# Editing an antibody against a Sphingobium DUF6894 protein

The target is a DUF6894 domain-containing protein from Sphingobium sp. EP60837, possibly just one domain of it: MPNGALCGWRLPIPKFNINIRTQSRISDTVPVHSDDHTALRIELARFVGELLKDHADLIWVDEDWQIDVSDETGLILYVLNITAMKTAATASIP

The starting binder is an antibody Fv: VH: EVQLVESGGGLVKPGGSLRLSCAASGYEFYYHRIHWVRQAPGKGLEWIGYILPGFESIHYNEKFKTRFTISVDKAKNSAYLQMNSLRAEDTAVYYCTRGKILSYAFAYWGQGTLVTVSS VL: DIQMTQSPSSLSASVGDRVTITCRASEDISNNLAWYQQKPGKVPKLLIYDASNLETGVPSRFSGTGSGTDYTLTISSLQPEDVATYFCQQYKGEPFTFGQGTKLEIK

Backbone model:
């Protein structure tokens, strides 16, 4: 029995997948367990912040990133999209 | 500034055990994979495995899986490599590295810690 | 396991020369490839990731090309500080594997 847990019974914590898709490559699926959807969305946002920081140069090349959360059946529950674009004023500048 | 500092290397006899530590700072420890990589003297590099600390997702090179265990202490921003049943061919400098999230390239390296396995 | 074969194993060149080092994977790695520089007594340093992307702070004389199984690191004009061993690394599949290295020296 887990220390400090309820006597005799414990429900499994639901499993989700964080899926990262960029235009240049499909990079990764990160499994996560959570029983709190609000906390999960906050953790997703924080993870996406680190993704942007780590790959700040790629967002301007790839220009559209999709990060989604799916359950074990493959149903997409939450989506974060990040898009970067240059306007007409700077379209010819590298 | 991202910093990785390995410690715990030393001289050990065959069959012995060592635990290496990697102290991480200057970035969000939870969300970046830490890899262990080794380099035998005068040789190339060999990937051991990684952990993604926030989700404790652990992946091993199958070659090491039975003898080596990767773990973290999230409160200390530290990763560990427990090495058991050490052999002479395990003599190497052991690095922890932080990979890129998307491309698994090793952008940050510690200074390494030497493990010598010898009678 | 995906095997990475580098060539040449060593080479000597003069300052200002164009230098190329090649890396062949045993199967298609779809540009999941990095190049590292390791100077004597130093730790490896990332030069190129995803086959062609220059890492921040790396001089522009370094470039990477290739696709599929065949990849090339180029130094357009060799400098004295480029004396090092160079490694490729694939991350298409686990275990992630490295080439044996190419030792580059100045004539």
């Amino acid at each position: 029995m887990p220390n400090g847990a309820l006597c005799g019974w414990r429900l499994p914590i639901p499993k989700f997948n964080i899926n990262i898709r960029t235009q240049s490559r499909i990079s990764d699926t990160v499994p996560v367990h959570s029983d709190d959807h609000t906390a999960l969305r906050i953790e997703l946002a924080r993870f996406v912040g680190e993704l942007l920081k780590d790959h700040a140069d790629l967002i301007w090349v790839d220009e559209d990133w999709q990060i989604d959360v799916s359950d074990e059946t493959g149903l997409i529950l939450y989506v974060l999209n990040i898009t970067a674009m240059k306007t007409a004023a700077t379209a010819s500048i590298p | 500034e991202v910093q990785l500092v390995e410690s715990g290397g030393g001289l050990v006899k065959p069959g012995g055990s060592l635990r290496l530590s990697c102290a991480a700072s200057g970035y969000e420890f939870y969300y970046h994979r830490i890899h262990w990589v080794r380099q035998a003297p005068g040789k190339g590099l060999e990937w051991i495995g990684y952990i993604l600390p926030g989700f404790e997702s652990i992946h091993y090179n199958e070659k090491f899986k039975t003898r080596f265990t990767i773990s973290v202490d999230k409160a200390k921003n530290s990763a560990y490599l427990q090495m058991n049943s050490l052999r002479a061919e395990d003599t190497a400098v052991y690095y922890c590295t932080r990979g890129k999230i998307l491309s698994y390239a090793f952008a940050y390296w510690g200074q390494g810690t030497l493990v010598t396995v010898s009678s | 396991d995906i095997q990475m074969t580098q060539s040449p194993s060593s080479l000597s060149a003069s300052v200002g020369d164009r230098v190329t080092i090649t890396c062949r994977a045993s199967e298609d790695i779809s540009n999941n490839l990095a190049w590292y520089q390791q100077k004597p007594g130093k730790v490896p340093k990332l030069l190129i990731y995803d086959a062609s992307n220059l890492e921040t702070g790396v001089p522009s004389r370094f470039s990477g090309t290739g696709s599929g199984t065949d990849y090339t690191l180029t130094i357009s004009s060799l400098q004295p500080e480029d004396v090092a061993t160079y490694f490729c690394q694939q991350y298409k599949g686990e275990p992630f594997t490295f080439g044996q290295g190419t030792k580059l020296e100045i004539k």

Residues are numbered sequentially along each chain. Every structure and binding effect here is computed by a predictive model, and none is measured.

The site spans a helix, strands and loops. On the target's helix, acidic Glu43, Glu50 and Asp54 accompany hydrophobic Phe47 and Leu51. The strands contribute Asp28, Val30 and Val32, and the loops Arg25 and His55. Each candidate is built from the best design so far, called the parent.

## 1. Heavy-chain CDR-H2 and CDR-H3

Does changing heavy-chain Leu52 to Ile, Phe55 to Arg, Ile101 to Pro and Leu102 to Val weaken binding? Yes, the prediction is weaker, with no reliable pose.

In the parent, Leu52 and Phe55 rest on target Val30, while Ile101 and Leu102 both hydrogen-bond to target His55 through their backbones. Arginine brings charge to a greasy patch and proline lacks a backbone NH, so either could hurt.

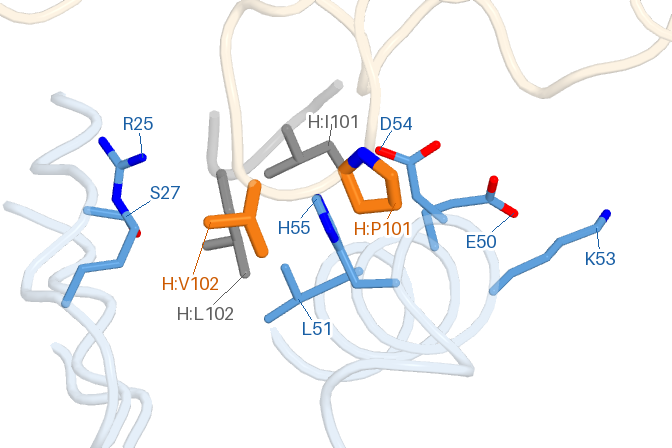
Heavy-chain Ile101 to Pro and Leu102 to Val, overlaid on the parent's pose near target Leu51 and His55, with old side chains gray, new ones orange and target residues blue. Throughout, dashed lines are the polar contacts of just the one model drawn; the description keeps to bonds found in a majority of the models.

## 2. Heavy-chain 52 and 102

Does changing heavy-chain Leu52 to Phe and Leu102 to Tyr strengthen binding? No, predicted binding gets weaker.

The leucines cover target Val30 and Leu51, respectively. Rigid rings may fit there less well, though the model finds no dependable pose to confirm it.

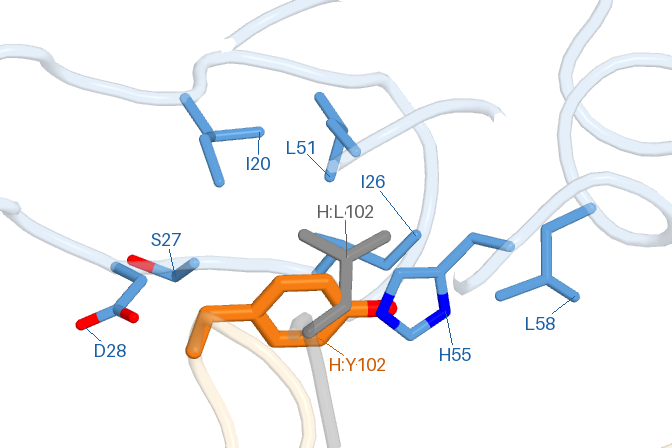
Heavy-chain Leu102 to Tyr, with target Ile26, Leu51 and His55.

## 3. Heavy-chain 31 and 101

How does binding shift, if at all, with heavy-chain Tyr31 to Arg and Ile101 to Pro? The prediction shifts sharply downward.

Both original residues lie against target Phe47 and Glu50, and Tyr31 hydrogen-bonds to Glu43. The candidate's placement is uncertain, but two grips on the helix are plausibly disturbed at once.

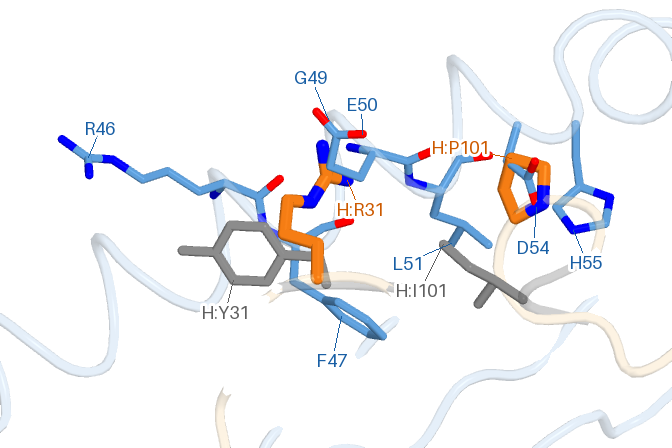
Heavy-chain Tyr31 to Arg and Ile101 to Pro, overlaid on the parent's pose by target Phe47 and Glu50.

## 4. CDR-H1 and the light-chain framework

Does changing heavy-chain Tyr30 to Asn and light-chain Tyr49 to Ile weaken binding? No, it is predicted to strengthen it.

Tyr49's hydrogen bond to target Asp57 disappears, and neither new residue holds a steady contact. Elsewhere, heavy-chain Phe55 trades target Val30 for Glu43 and Phe47, and heavy-chain Leu52 also reaches Phe47. Repacking may outweigh the losses. This candidate becomes the parent.

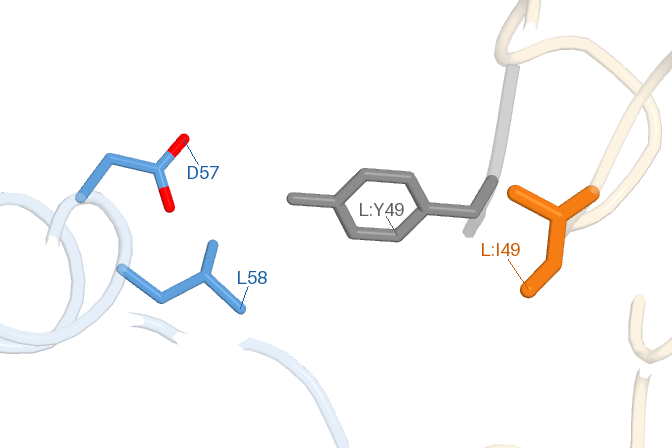
Light-chain Tyr49 to Ile, with target Asp57 and Leu58.

## 5. Heavy-chain 105 and 107

Does changing heavy-chain Ala105 to Tyr and Ala107 to Ile strengthen binding? Yes, modelled binding improves.

Neither position steadily touches the target before or after, and heavy-chain Leu52 loses target Phe47, so contacts don't explain the gain. Larger side chains might brace CDR-H3. Both edits carry forward.

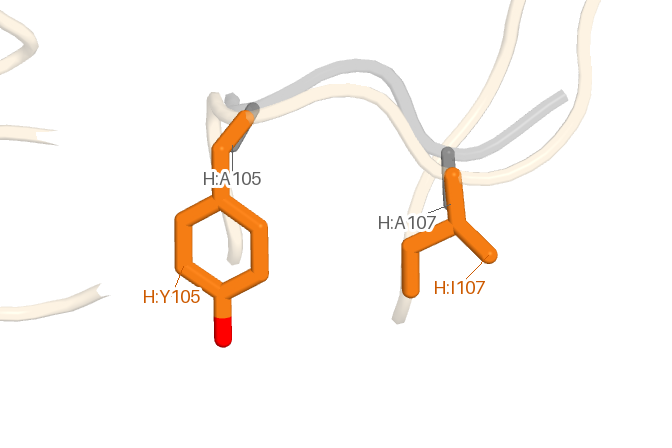
Heavy-chain Ala105 to Tyr and Ala107 to Ile, with no target residue close enough to draw.

## 6. The three heavy-chain loops

What happens with heavy-chain Tyr31 to Gly, Arg33 to Gly, Phe55 to Tyr and Ile101 to Leu? Predicted binding falls steeply, and no convincing pose emerges.

The glycines remove Tyr31's contacts with the helix and Arg33's salt bridge to target Asp28. Tyr55 adds a hydroxyl near hydrophobic target Ile18 and Val32. The blame can't be divided among the four.

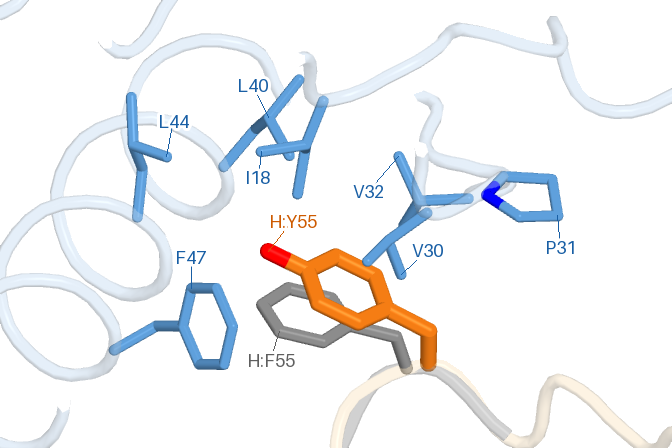
Heavy-chain Phe55 to Tyr, overlaid on the parent's pose near target Ile18, Val32 and Phe47.

## 7. Heavy-chain 98 and the light chain

Does changing heavy-chain Arg98 to Tyr, with light-chain Asn31 to Ser, Ile49 to Tyr and Glu94 to Ala, weaken binding? No, the model expects stronger binding.

Arg98 only grazes target Asp54 in the parent, so there is little to lose. Of the new residues, only Ser31 brushes the target, at Arg25. The gain may be indirect: light-chain Asp50 forms a salt bridge with Arg25, and heavy-chain Ile101 and Leu102 pick up target Asp54 and Phe47, respectively. All four edits enter the parent.

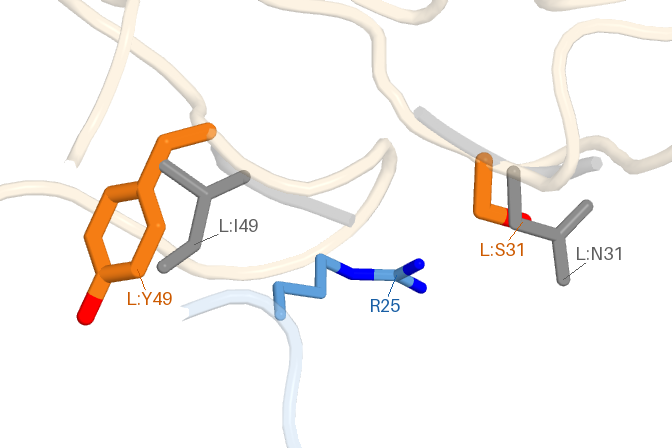
Light-chain Asn31 to Ser and Ile49 to Tyr, with target Arg25.

## 8. Around the rim

Does changing heavy-chain Glu28 to Tyr, Lys100 to Arg and Ser103 to Asn, with light-chain Ser31 to Phe, strengthen binding? No, the prediction is much weaker.

Tyr28 removes a like-charge pairing with target Glu50, Arg100 keeps target Asp54 and His55, and Asn103 still skims His55. Phe31 loses a faint touch on target Arg25. These small changes don't account for the drop.

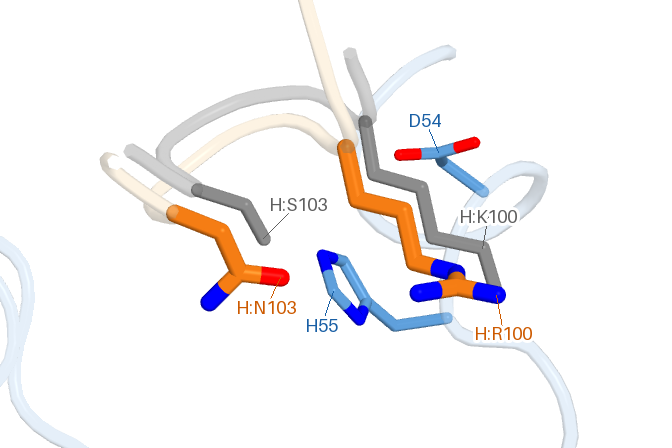
Heavy-chain Lys100 to Arg and Ser103 to Asn, with target Asp54 and His55.

## 9. Heavy-chain 55 and 102

How does binding respond to heavy-chain Phe55 to Gln and Leu102 to Trp? The modelled binding drops sharply, and the pose moves.

Phe55 nestles among target Ile18, Val32, Leu40, Glu43 and Phe47, whereas polar Gln55 touches only Pro31. Trp102 keeps target Ile20 but leaves Phe47 and Leu51 for residues including Arg25 and Trp65. Both hydrophobic anchors appear dislodged.

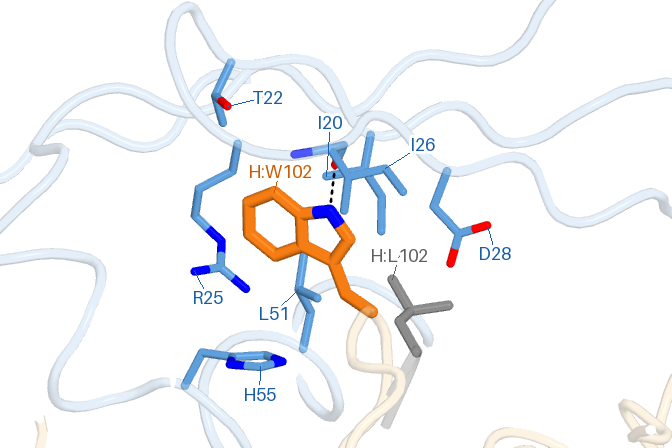
Heavy-chain Leu102 to Trp, with target Ile20, Arg25 and Leu51.

## 10. Edge positions on both chains

Does changing heavy-chain Asn30 to Asp and Tyr98 to Arg, with light-chain Ser31 to Asn and Ala94 to Glu, weaken binding? Yes, the predicted loss is large.

Asp30 puts a negative charge beside target Glu43. The other edits undo most of candidate 7, and the contacts of heavy-chain Ile101 with Asp54 and Leu102 with Phe47 vanish. Repulsion and looser packing may both contribute.

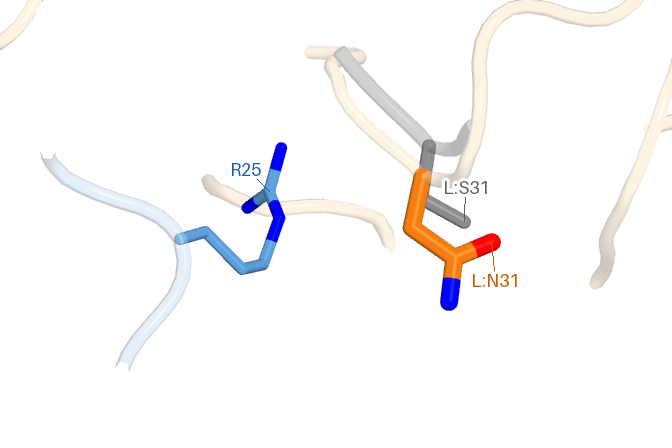
Light-chain Ser31 to Asn, with target Arg25.

## 11. Heavy-chain 31, 57, 101 and 102

Does changing heavy-chain Tyr31 to Asp, Ser57 to Phe, Ile101 to Lys and Leu102 to Ser strengthen binding? No, computed binding is far weaker, without a trustworthy pose.

Three residues that cover target Phe47 become charged or polar, probably a poor match for its ring. Phe57 also lacks the hydroxyl that Ser57 offers to the backbone of target Pro31.

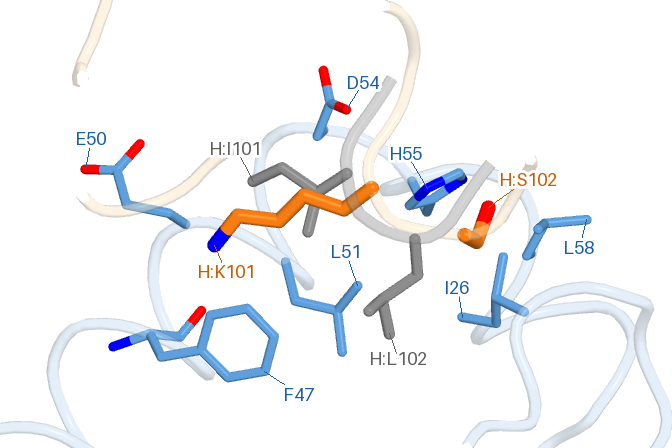
Heavy-chain Ile101 to Lys and Leu102 to Ser, overlaid on the parent's pose by target Phe47 and Leu51.

## 12. Heavy-chain 30 and 52

Which way does binding move with heavy-chain Asn30 to Lys and Leu52 to Trp? It moves well down in the prediction.

Lys30 turns a glancing contact with target Glu43 into a salt bridge, and Trp52 adds Phe47 to Val30. But heavy-chain Tyr31 and Phe55 stop packing against Glu43, and Ser57 loses its hydrogen bond. The new contacts may displace better ones.

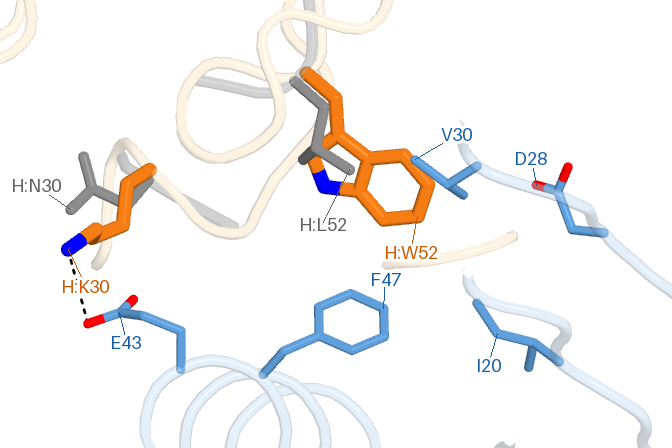
Heavy-chain Asn30 to Lys and Leu52 to Trp, with target Val30, Glu43 and Phe47.

## 13. CDR-H2, CDR-H3 and CDR-L1

Does changing heavy-chain Gly54 to Arg, Ile101 to Leu and Ser103 to Ala, with light-chain Asn32 to Gln, weaken binding? Yes, greatly, according to the model, which cannot settle on a pose.

Gly54, Ser103 and Asn32 only brush target Glu43, His55 and Arg25, respectively. Altering Ile101's close fit on the helix or crowding position 54 could be responsible.

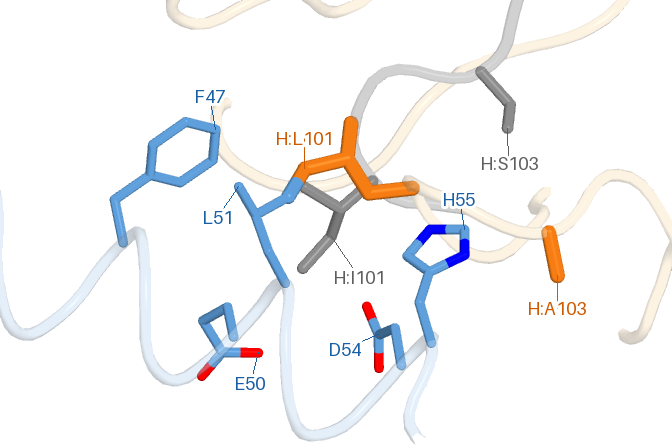
Heavy-chain Ile101 to Leu and Ser103 to Ala, with target Phe47, Leu51 and His55.

## 14. Heavy-chain 54 and 57

Does changing heavy-chain Gly54 to His and Ser57 to Ile strengthen binding? No, it is expected to weaken considerably.

His54 presses against target Glu43, and Ile57 replaces the hydrogen bond to Pro31 with packing. Heavy-chain Leu52 loses target Val30, and Tyr31 no longer packs against Glu43. This loop may need small residues to sit properly.

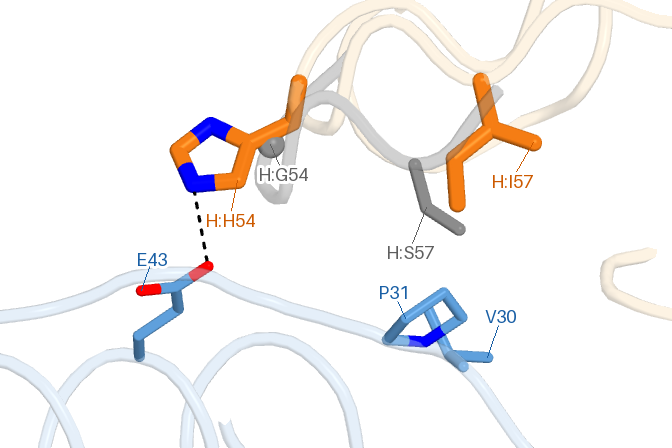
Heavy-chain Gly54 to His and Ser57 to Ile, with target Val30, Pro31 and Glu43.

## 15. Heavy-chain 28 and CDR-H3

How does binding shift with heavy-chain Glu28, Lys100 and Ser103 each to His, plus Ile101 to Leu? It is predicted to fall a long way.

His28 gains a hydrogen bond to target Glu50, while His100 and His103 keep their predecessors' contacts. Leu101 loses packing on target Asp54 and the backbone bond to His55, and neighboring Leu102 lets go of target Asp28 and Phe47. Isoleucine's branching may matter, though this edit is never tested alone.

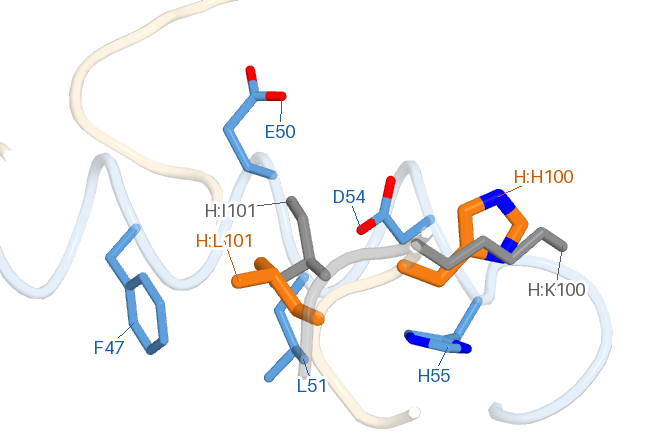
Heavy-chain Lys100 to His and Ile101 to Leu, with target Phe47, Asp54 and His55.

## 16. Heavy-chain 28 and 31

Does changing heavy-chain Glu28 to Lys and Tyr31 to Phe weaken binding? No, predicted binding looks about the same, and the parent stays.

Lys28 still lies against target Glu50, without the like charge. Phe31 loses target Glu43 but keeps Arg46, Phe47 and Glu50. Either both edits matter little or they cancel.

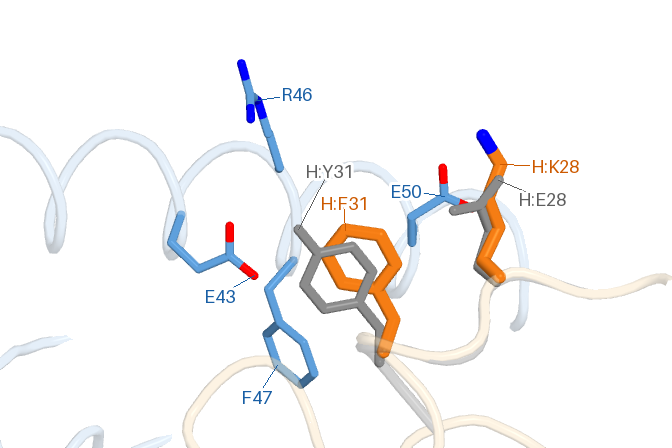
Heavy-chain Glu28 to Lys and Tyr31 to Phe, with target Glu43, Phe47 and Glu50.

## 17. Heavy-chain 31 and 32

Does changing heavy-chain Tyr31 to Phe and His32 to Gln strengthen binding? No, the modelled result is much weaker.

Phe31 keeps its packing but cannot hydrogen-bond to target Glu43, and Gln32 skims Asp54 as histidine does. Comparison with candidate 16 casts suspicion on Gln32, unless Lys28 compensates there for the missing hydroxyl.

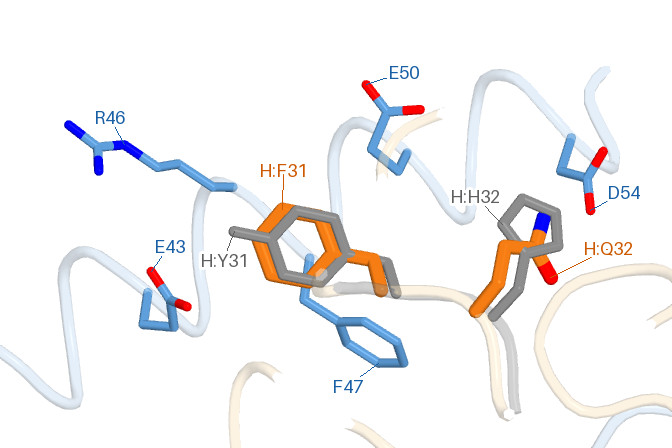
Heavy-chain Tyr31 to Phe and His32 to Gln, with target Glu43, Phe47 and Asp54.

## 18. Heavy-chain 55, 101 and 102, light-chain 30

What becomes of binding with heavy-chain Phe55 to Leu, Ile101 to Met and Leu102 to Trp, plus light-chain Ser30 to Trp? The prediction drops steeply, leaving no credible pose.

The three heavy-chain residues around target Phe47 stay hydrophobic but change shape, which suggests that greasiness alone is insufficient. Trp30 also adds bulk where Ser30's backbone hydrogen-bonds to target Arg25.

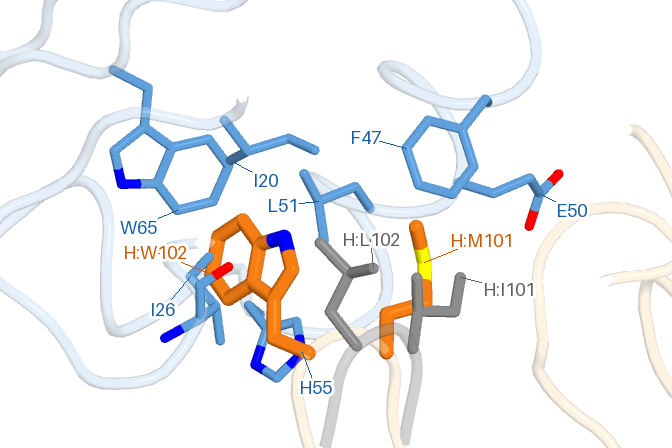
Heavy-chain Ile101 to Met and Leu102 to Trp, overlaid on the parent's pose near target Ile20, Phe47 and Leu51.

## What this target wants

The best design is candidate 7: VH: EVQLVESGGGLVKPGGSLRLSCAASGYEFNYHRIHWVRQAPGKGLEWIGYILPGFESIHYNEKFKTRFTISVDKAKNSAYLQMNSLRAEDTAVYYCTYGKILSYYFIYWGQGTLVTVSS VL: DIQMTQSPSSLSASVGDRVTITCRASEDISSNLAWYQQKPGKVPKLLIYDASNLETGVPSRFSGTGSGTDYTLTISSLQPEDVATYFCQQYKGAPFTFGQGTKLEIK

It carries heavy-chain Asn30, Tyr98, Tyr105 and Ile107, and light-chain Ser31 and Ala94, with light-chain Tyr49 restored. Its predicted binding is far better than the starting design's, and its modelled interface is confident.

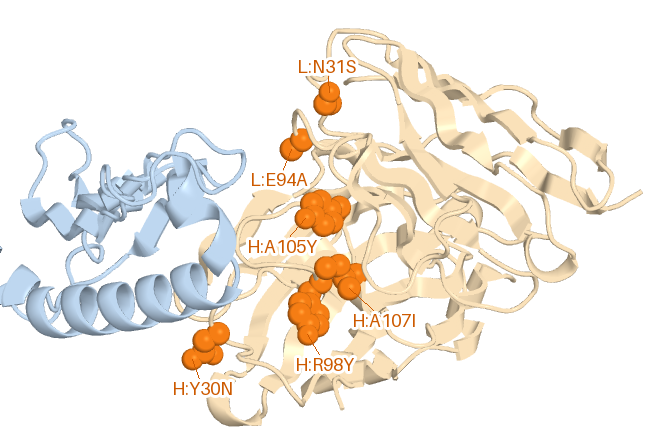
The final complex, with the target pale blue, the binder pale orange and side chains that differ from the start as orange spheres.

The predictions favor a closely fitted hydrophobic core around target Phe47 and Leu51: an aromatic ring at heavy-chain 31, phenylalanine at 55, isoleucine at 101 and leucine at 102, with Leu52 covering target Val30.

Polar partners surround that core. Heavy-chain Arg33 and Tyr104 hold target Asp28, Ser57 bonds to the backbone of Pro31, Lys100 lies against Asp54 and His55, and light-chain Ser30 and Asp50 meet Arg25.

The predictions discourage charge, proline or reshaped side chains in the core, and bulk at heavy-chain 52, 54 and 57, although edits always come in groups and individual effects remain inferences. Every predicted gain comes from editing peripheral positions while leaving the core residues in place.